# Reading an Interface Around an Exposed Phenylalanine

On one helix of this target, a phenylalanine offers a flat, greasy aromatic ring to anything that docks there. The target is a SUKH superfamily protein from Propioniferax innocua, and the binder is a minibinder of 65 residues.

Target sequence: MTSASSTVPPPEEIIERILAVAETEEPGTPEAIDHTFHTVGMPEAPTLRKLLLRSRSLRFSKNEMKVWGLGDTDNDGYDLITFCDLYPECIPIVDIQYAWHREKQVWCHWNHTFDEFFEFYPDDATMLHAAFTHLAAGY

Starting design: MTRKRLTREDLQTIRDVRQFLIDNGLSPRTVRLARSIVWYLFAQNPDFDEDDAFELAREIVRLFA

Predicted starting complex, target first:
């Protein structure tokens, strides 16, 4: 029997957990994702790429959290490119709290206003898993 | 009252206020705090606009620069 999980589930399981609780939009296209990632200087982020191929952006209305991505259909100002301009210290992924920190070159959970760090993650999948483990429990 | 969803113009104003404060020599900490405050004011006050944001920014410069 093959186990899909030890400490962090495989990326596909993380993605399915996120999609189970999110309000979704149409899938992102490879071209739009490539453009956005290049524009913001995204580090290696294969799990985030797979997530955006399923939904261009995500909203979690119960917790009022957002994955910015390629932007909502009904509000063009809410995308990765725009939020990297607003918060150039990082690449914000889930709100501003879960992000790639540009100076530290690490995925993190932080308070950007007070420059306080709660946790660091070795890759995008681990960060996404941490961000949405709490959301799954609240639903 | 439902929290206001910021328009593209509102987001651009926040970006411009941040740059204005940086250009006036304010510390990174003050700039981050001001950005968070201006965001909150746009979100909670439907009458808060670009003129209000820059009036606030100029007062911050007077107090902290």
């Amino acid at each position: 029997m093959t186990s899909a999980s030890s400490t962090v589930p495989p990326p596909e399981e993380i993605i399915e957990r996120i999609l189970a609780v999110a309000e979704t939009e149409e899938p992102g296209t490879p071209e739009a994702i490539d453009h956005t990632f290049h524009t913001v200087g995204m580090p290696e982020a294969p799990t985030l790429r797979k997530l955006l191929l399923r939904s261009r952006s995500l909203r979690f209305s119960k917790n009022e959290m957002k994955v910015w991505g390629l932007g909502d259909t009904d509000n063009d100002g809410y995308d990765l490119i725009t939020f990297c301009d607003l918060y150039p210290e990082c690449i914000p992924i889930v709100d501003i709290q879960y992000a790639w920190h540009r100076e530290k070159q690490v995925w993190c959970h932080w308070n950007h206003t007070f420059d306080e760090f709660f946790e660091f993650y070795p890759d995008d999948a681990t960060m996404l898993h941490a961000a949405f483990t709490h959301l799954a429990a609240g639903y | 009252m439902t929290r206001k969803r910021l328009t593209r113009e509102d987001l651009q104003t926040i970006r411009d206020v941040r740059q204005f404060l940086i250009d006036n020599g304010l510390s990174p900490r003050t700039v981050r705090l001001a950005r968070s405050i201006v965001w909150y004011l746009f979100a909670q006050n439907p009458d808060f606009d670009e003129d209000d944001a820059f009036e606030l920014a100029r007062e911050i410069v007077r107090l902290f620069a």

That phenylalanine is target F83. Near it lie target L86 on the same helix, Y78 and Y87 in loops, and a scatter of acids: E64, D72, D76, D85 and E89. The binder meets this surface with a loop (R3 to T7), helix 1 (including R8, L11, I14, R15 and R18) and helix 2 (including R32, L33, R35, S36 and W39). In the starting design, W39 packs on F83, while several arginines pair with the acids.

Structures and outcomes alike are computed: they give a model's view of the interface, not a laboratory result. Each design below alters the best design so far, and a change is kept only if the prediction improves.

## 1. R5→M and R8→I

Q: I'm planning to introduce R5→M and R8→I. What happens to binding?

A: Binding decreases, by a large predicted margin, so the starting design remains the best so far. In it, binder R5 pairs with target D72 and packs on N75 and Y78, though it also sits near the like charges of R59 and K66. Binder R8 bonds to the backbone of D76. With both changed, the model no longer settles on a clear placement. Probably the loss of two positive charges beside acids matters, but the two changes can't be separated.

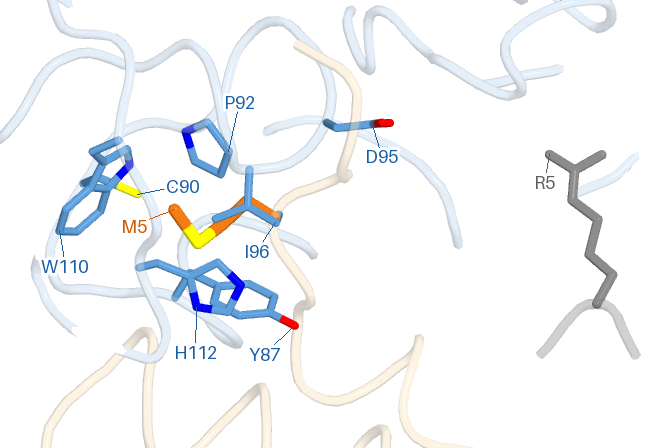
Close-up of R5→M laid onto the earlier design's pose, with the old side chain gray, the new one orange, and target residues Y87, C90, P92, D95, I96, W110 and H112 blue. The close-ups each come from a single predicted structure, whose polar contacts are dashed; the text counts only contacts that most of the models share.

## 2. R18→L and W39→F

Q: With R18→L and W39→F, is binding to the target tightened or loosened?

A: Tightened, by the look of it, and the predicted gain is large. This becomes the best design so far. On helix 1, R18 packs on target P88, whereas L18 only grazes L86. On helix 2, W39 packs on F83 alone, whereas F39 reaches F83, L86 and Y87. In the loop, R5 gains a salt bridge with D74, and the backbone of L6 gains a hydrogen bond to N75. A smaller aromatic ring may simply suit this greasy patch better, though R18→L could share the credit.

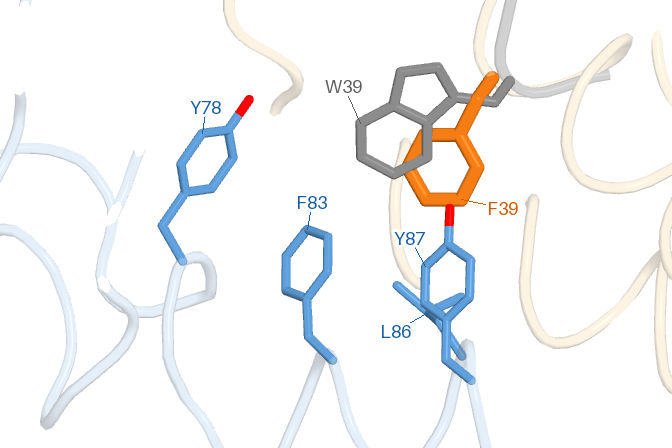
Close-up of W39→F beside target residues Y78, F83, L86 and Y87.

## 3. Q19→E, F39→W and A43→Q

Q: Consider Q19→E, F39→W and A43→Q. Does this design raise, lower, or preserve binding to the target?

A: Lowers it, and by a lot, according to the prediction; the best design so far is kept. Neither position 19 nor position 43 has a steady target contact before or after. At position 39, tryptophan again packs on F83 alone, giving up L86 and Y87. The R5 salt bridge with D74 and the L6 backbone bond to N75 go too. This points to phenylalanine's better fit at 39, without strictly proving it.

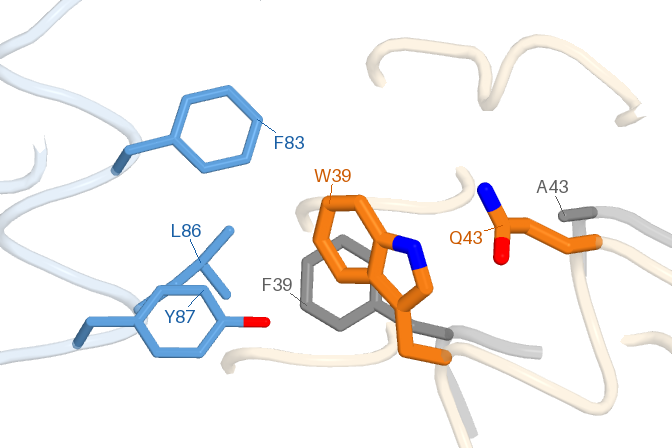
Close-up of F39→W and A43→Q beside target residues F83, L86 and Y87.

## 4. L6→F, L11→F and L18→I

Q: Do L6→F, L11→F and L18→I strengthen or weaken the complex with the target?

A: They weaken it in the prediction, plainly though not drastically, and are not kept. F11 holds L11's packing on target G77, Y78, T82 and F83 and even adds L86. F6 still packs on Y78 but loses its backbone bond to N75, and I18 grazes L86 just as L18 does. Elsewhere, R5 loses its salt bridge with D74 and R8 its bond to the backbone of D76. The extra aromatic bulk may cost more in polar contacts than it earns in packing.

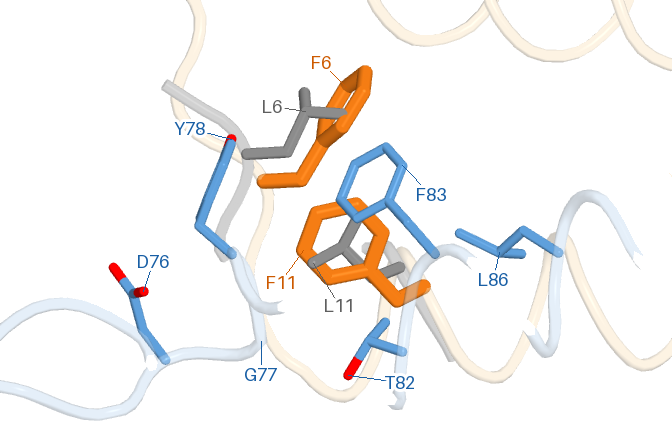
Close-up of L11→F and L6→F beside target residues D76, G77, Y78, T82, F83 and L86.

## 5. R8→H, R35→L and F39→V

Q: Is a design with R8→H, R35→L and F39→V expected to be affinity-enhancing or affinity-reducing?

A: Expected to be reducing, strongly so, and the best design so far stands. There, R8 forms a salt bridge with target D76, R35 forms one with E89 while bonding to the backbone of L86, and F39 covers F83, L86 and Y87. The new design has no placement the model trusts. Leucine can't pair with E89 and valine has no aromatic ring, so either loss could contribute, as could R8→H.

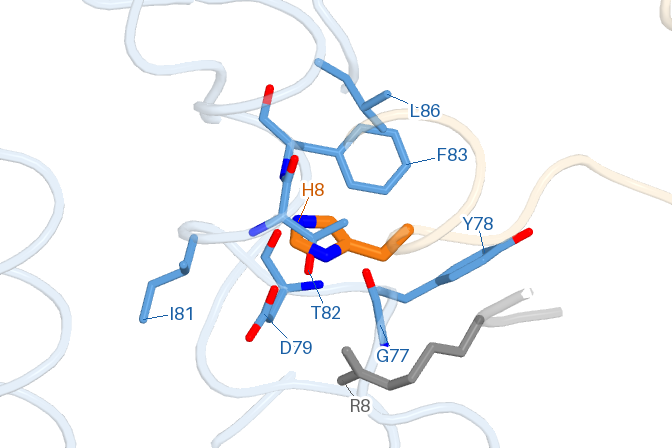
Close-up of R8→H laid onto the earlier design's pose, beside target residues G77, Y78, D79, I81, T82, F83 and L86.

## 6. L33→Q and R35→W

Q: I'm planning to introduce L33→Q and R35→W. What happens to binding?

A: Binding decreases sharply in the prediction, and neither change is carried forward. Both residues lie on helix 2. L33 has only a faint touch on target T113, while R35 packs on Y87, pairs with E89 and bonds to the backbone of L86. The altered design gets no dependable pose. Tryptophan could still stack on a tyrosine, but it carries no charge for E89, which is a likely part of the trouble.

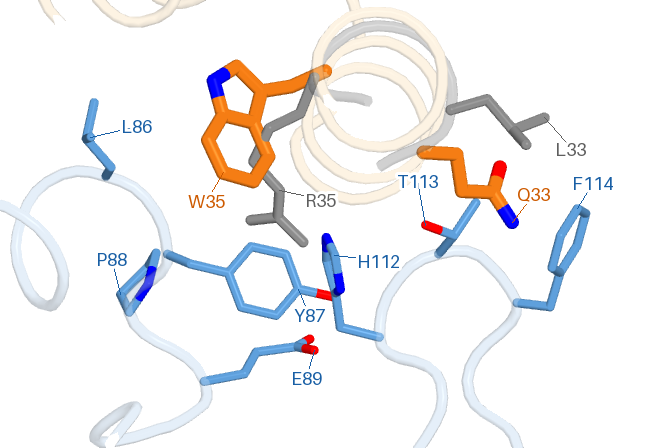
Close-up of R35→W and L33→Q beside target residues L86, Y87, P88, E89, H112, T113 and F114.

## 7. L11→T and L33→V

Q: With L11→T and L33→V, is binding to the target tightened or loosened?

A: Loosened, by the look of it, with a large predicted drop; the best design so far is unchanged. L11 sits on helix 1 against target G77, Y78, T82 and F83. T11 keeps T82 and meets L86, but loses the other three. V33 merely brushes T113 and F114, and F39 no longer packs on Y87. Threonine is smaller and more polar than leucine, so it probably fills this greasy spot poorly.

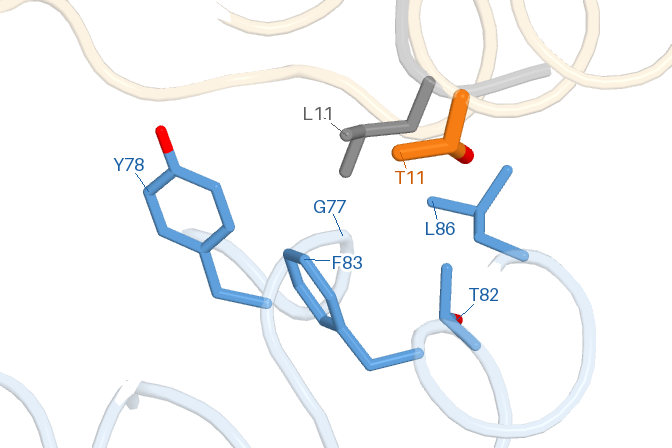
Close-up of L11→T beside target residues G77, Y78, T82, F83 and L86.

## 8. R8→P, I14→L and L33→D

Q: Consider R8→P, I14→L and L33→D. Does this design raise, lower, or preserve binding to the target?

A: Lowers it, with a steep predicted loss, so all three changes are dropped. Before them, R8 pairs with target D76, I14 packs on L86 and L33 lightly touches T113. Afterwards the model can't place the binder with confidence. Proline has no charge to offer D76, a plausible cause, but the three changes arrive together and the blame can't be divided.

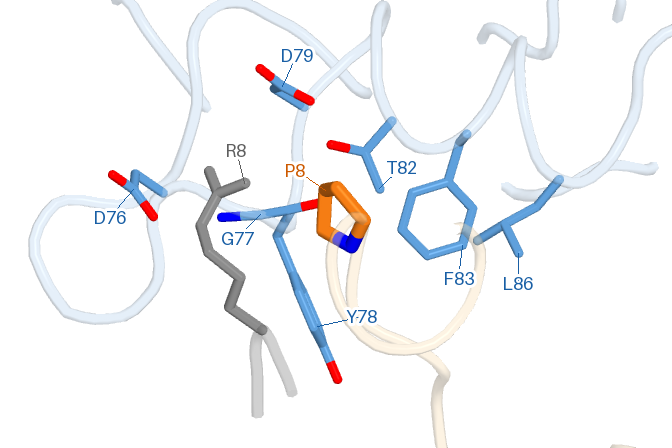
Close-up of R8→P laid onto the earlier design's pose, beside target residues D76, G77, Y78, D79, T82, F83 and L86.

## 9. T2→P and S36→D

Q: Do T2→P and S36→D strengthen or weaken the complex with the target?

A: They weaken it, by a plain predicted margin, and the best design so far stays. Yet D36 keeps the hydrogen bond that S36 makes to target T113, P2 gains a slight touch on E64, and L33 packs more fully on T113. The contacts don't explain this result.

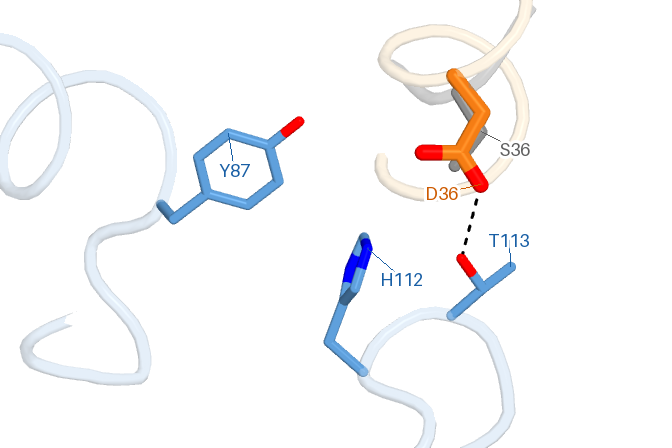
Close-up of S36→D beside target residues Y87, H112 and T113.

## 10. L6→F and L11→P

Q: Is a design with L6→F and L11→P expected to be affinity-enhancing or affinity-reducing?

A: Expected to be reducing, by a large margin, and it is set aside. F6 still packs on target Y78 but loses its backbone bonds to N75 and Y78. P11 touches T82 and L86, missing G77, Y78 and F83. R5 also loses its salt bridges with D72 and D74. Proline fits badly within a helix, which may be how the damage spreads.

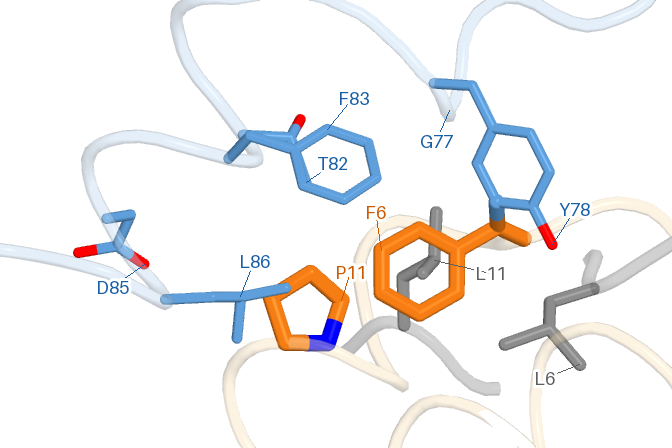
Close-up of L11→P and L6→F beside target residues G77, Y78, T82, F83, D85 and L86.

## 11. R32→E and R35→L

Q: I'm planning to introduce R32→E and R35→L. What happens to binding?

A: Binding decreases, and the predicted fall is large; the best design so far holds. On helix 2, R32 bonds to the backbone of target H112, and R35 pairs with E89 while packing on Y87. With glutamate and leucine there instead, no firm pose emerges. Removing two positive charges from a stretch near E89 is probably unfavorable.

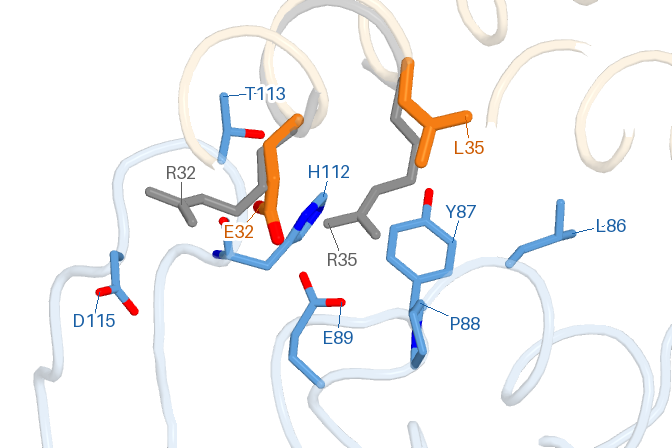
Close-up of R32→E and R35→L laid onto the earlier design's pose, beside target residues L86, Y87, P88, E89, H112, T113 and D115.

## 12. L6→M, L11→V and F39→H

Q: With L6→M, L11→V and F39→H, is binding to the target tightened or loosened?

A: Loosened, by the look of it, and heavily in the prediction, so nothing is carried forward. H39 keeps target F83 and Y87, and adds a hydrogen bond to Y87, but loses L86. V11 gives up G77, Y78 and F83. M6 gains packing on F83 yet loses its backbone bond to Y78, and R8 loses its salt bridge with D76. The shorter valine probably can't cover as much of the greasy patch as leucine.

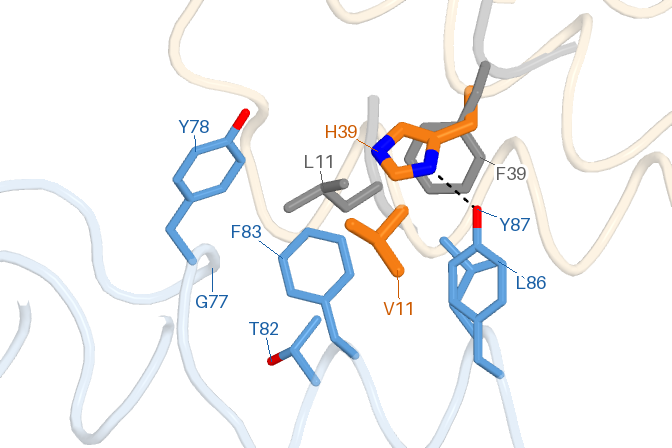
Close-up of L11→V and F39→H beside target residues G77, Y78, T82, F83, L86 and Y87.

## 13. T7→E, R32→Q and L33→H

Q: Consider T7→E, R32→Q and L33→H. Does this design raise, lower, or preserve binding to the target?

A: Lowers it, by a wide predicted margin, and the best design so far is retained. T7 and L33 each make only light contact, with target N75 and T113 respectively, while R32 bonds to the backbone of H112. The changed interface is left unresolved. One possible factor is the new negative charge at position 7, in a region rich in target acids.

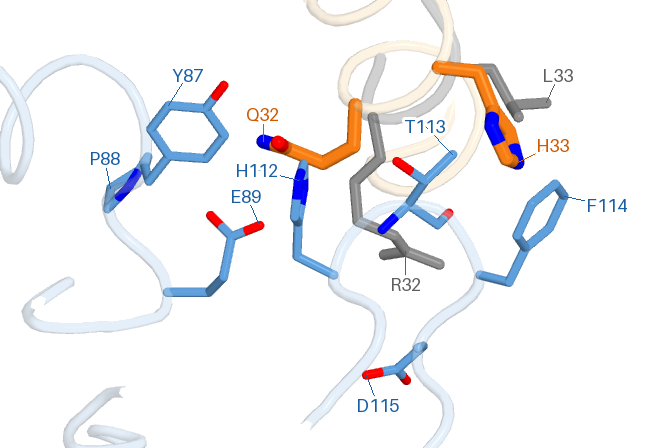
Close-up of R32→Q and L33→H laid onto the earlier design's pose, beside target residues Y87, P88, E89, H112, T113, F114 and D115.

## 14. L11→K and R35→Y

Q: Do L11→K and R35→Y strengthen or weaken the complex with the target?

A: They weaken it severely, the model predicts, and neither is kept. L11 packs on target G77, Y78, T82 and F83; R35 pairs with E89 and packs on Y87. After the changes, the model finds no pose it can stand behind. A charged lysine is likely a poor partner for F83, and tyrosine can't replace the salt bridge to E89.

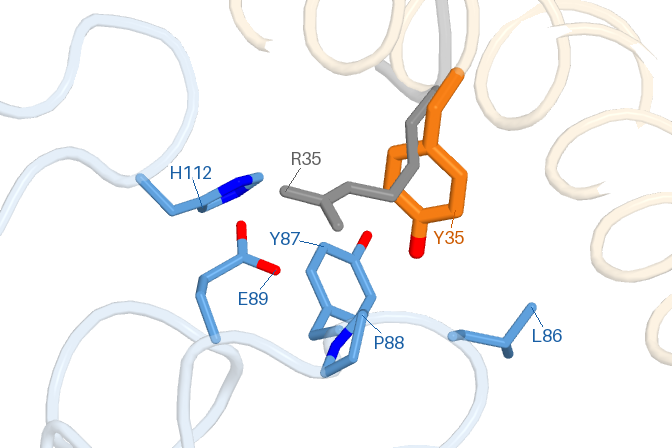
Close-up of R35→Y laid onto the earlier design's pose, beside target residues L86, Y87, P88, E89 and H112.

## 15. T7→V, R15→Q and R32→V

Q: Is a design with T7→V, R15→Q and R32→V expected to be affinity-enhancing or affinity-reducing?

A: Expected to be reducing, again by a large margin, and the best design so far remains. R15, on helix 1, packs on target D85 and forms a salt bridge with it; R32 bonds to the backbone of H112. The new design's placement is uncertain. Glutamine is neutral, so the charge pairing with D85 is gone, which may be one cause among three.

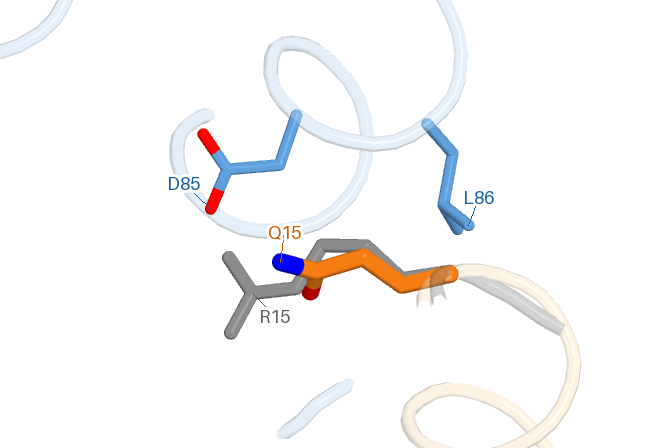
Close-up of R15→Q laid onto the earlier design's pose, beside target residues D85 and L86.

## 16. K4→R, R5→Y and L63→R

Q: I'm planning to introduce K4→R, R5→Y and L63→R. What happens to binding?

A: Binding increases, by a plain predicted margin, and this becomes the best design so far. K4 has no steady contact, but R4 packs on target E64 and forms a salt bridge with it. Y5 gives up R5's salt bridges with D72 and D74, packs on N75 and Y78, and no longer puts a like charge near R59. L6 loses its backbone bond to N75, and position 63 touches nothing steadily in either form. The new charge pair and the relief near R59 may together outweigh the losses.

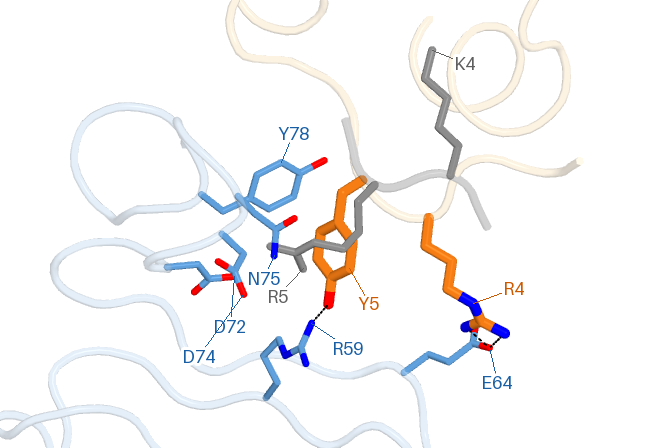
Close-up of R5→Y and K4→R beside target residues R59, E64, D72, D74, N75 and Y78.

## 17. R8→M, R35→K and F39→L

Q: With R8→M, R35→K and F39→L, is binding to the target tightened or loosened?

A: Loosened, by the look of it, with a large predicted loss, so the changes are discarded. R8 pairs with target D76, R35 with E89, and F39 packs on F83, L86 and Y87. The altered design yields no reliable pose. Lysine keeps its positive charge at 35, so the likelier suspects are the lost charge at 8 and the lost aromatic ring at 39, though this remains a guess.

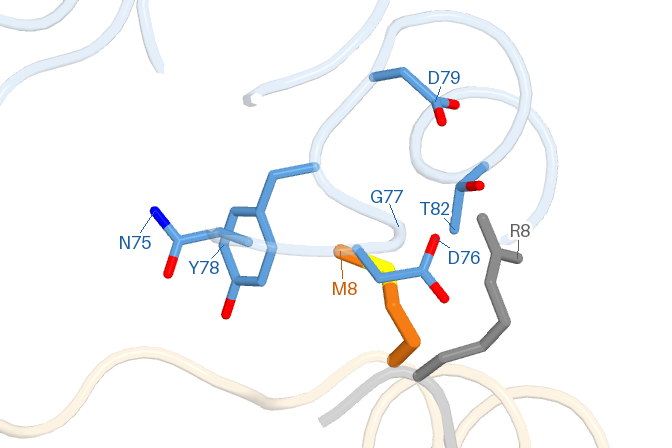
Close-up of R8→M laid onto the earlier design's pose, beside target residues N75, D76, G77, Y78, D79 and T82.

## The design that stands at the end

The overall best is the design from section 16. It carries K4→R, R5→Y, R18→L, W39→F and L63→R, and is predicted to bind far better than the starting design.

Final design: MTRRYLTREDLQTIRDVLQFLIDNGLSPRTVRLARSIVFYLFAQNPDFDEDDAFELAREIVRRFA

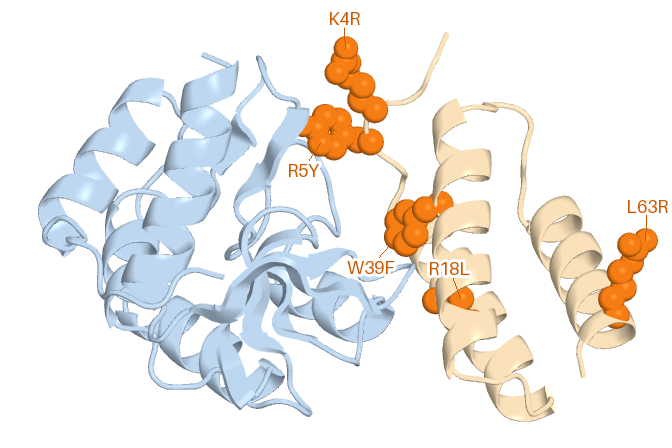
The whole final complex, with the target pale blue, the binder pale orange, and the side chains that differ from the start shown as orange spheres.

## What this target wants from a binder

The predictions favor a greasy center ringed by positive charge. At the center, binder position 39 does best as phenylalanine, covering target F83, L86 and Y87. Tryptophan, valine, histidine and leucine all appear in weaker designs, and the tryptophan case is the most telling because its companion changes touch nothing. Position 11 favors leucine: threonine, valine, proline, lysine and even phenylalanine come with losses, always alongside other changes.

Around that center, arginine is the side chain to keep at 8, 15 and 35, facing target D76, D85 and E89, and at 32, where it bonds to the backbone of H112. No replacement tried at these positions accompanies a gain, but none was tested alone. Arginine at 4, facing E64, and tyrosine at 5, packing on N75 and Y78, arrive together in an improved design, so their separate worth is unknown.

What to avoid, then, is trading away arginines that face acids, placing polar or charged groups against F83, and assuming that a bigger aromatic always packs better. Preserved contacts are no guarantee either: S36→D with T2→P keeps its hydrogen bond and is still predicted to bind less well.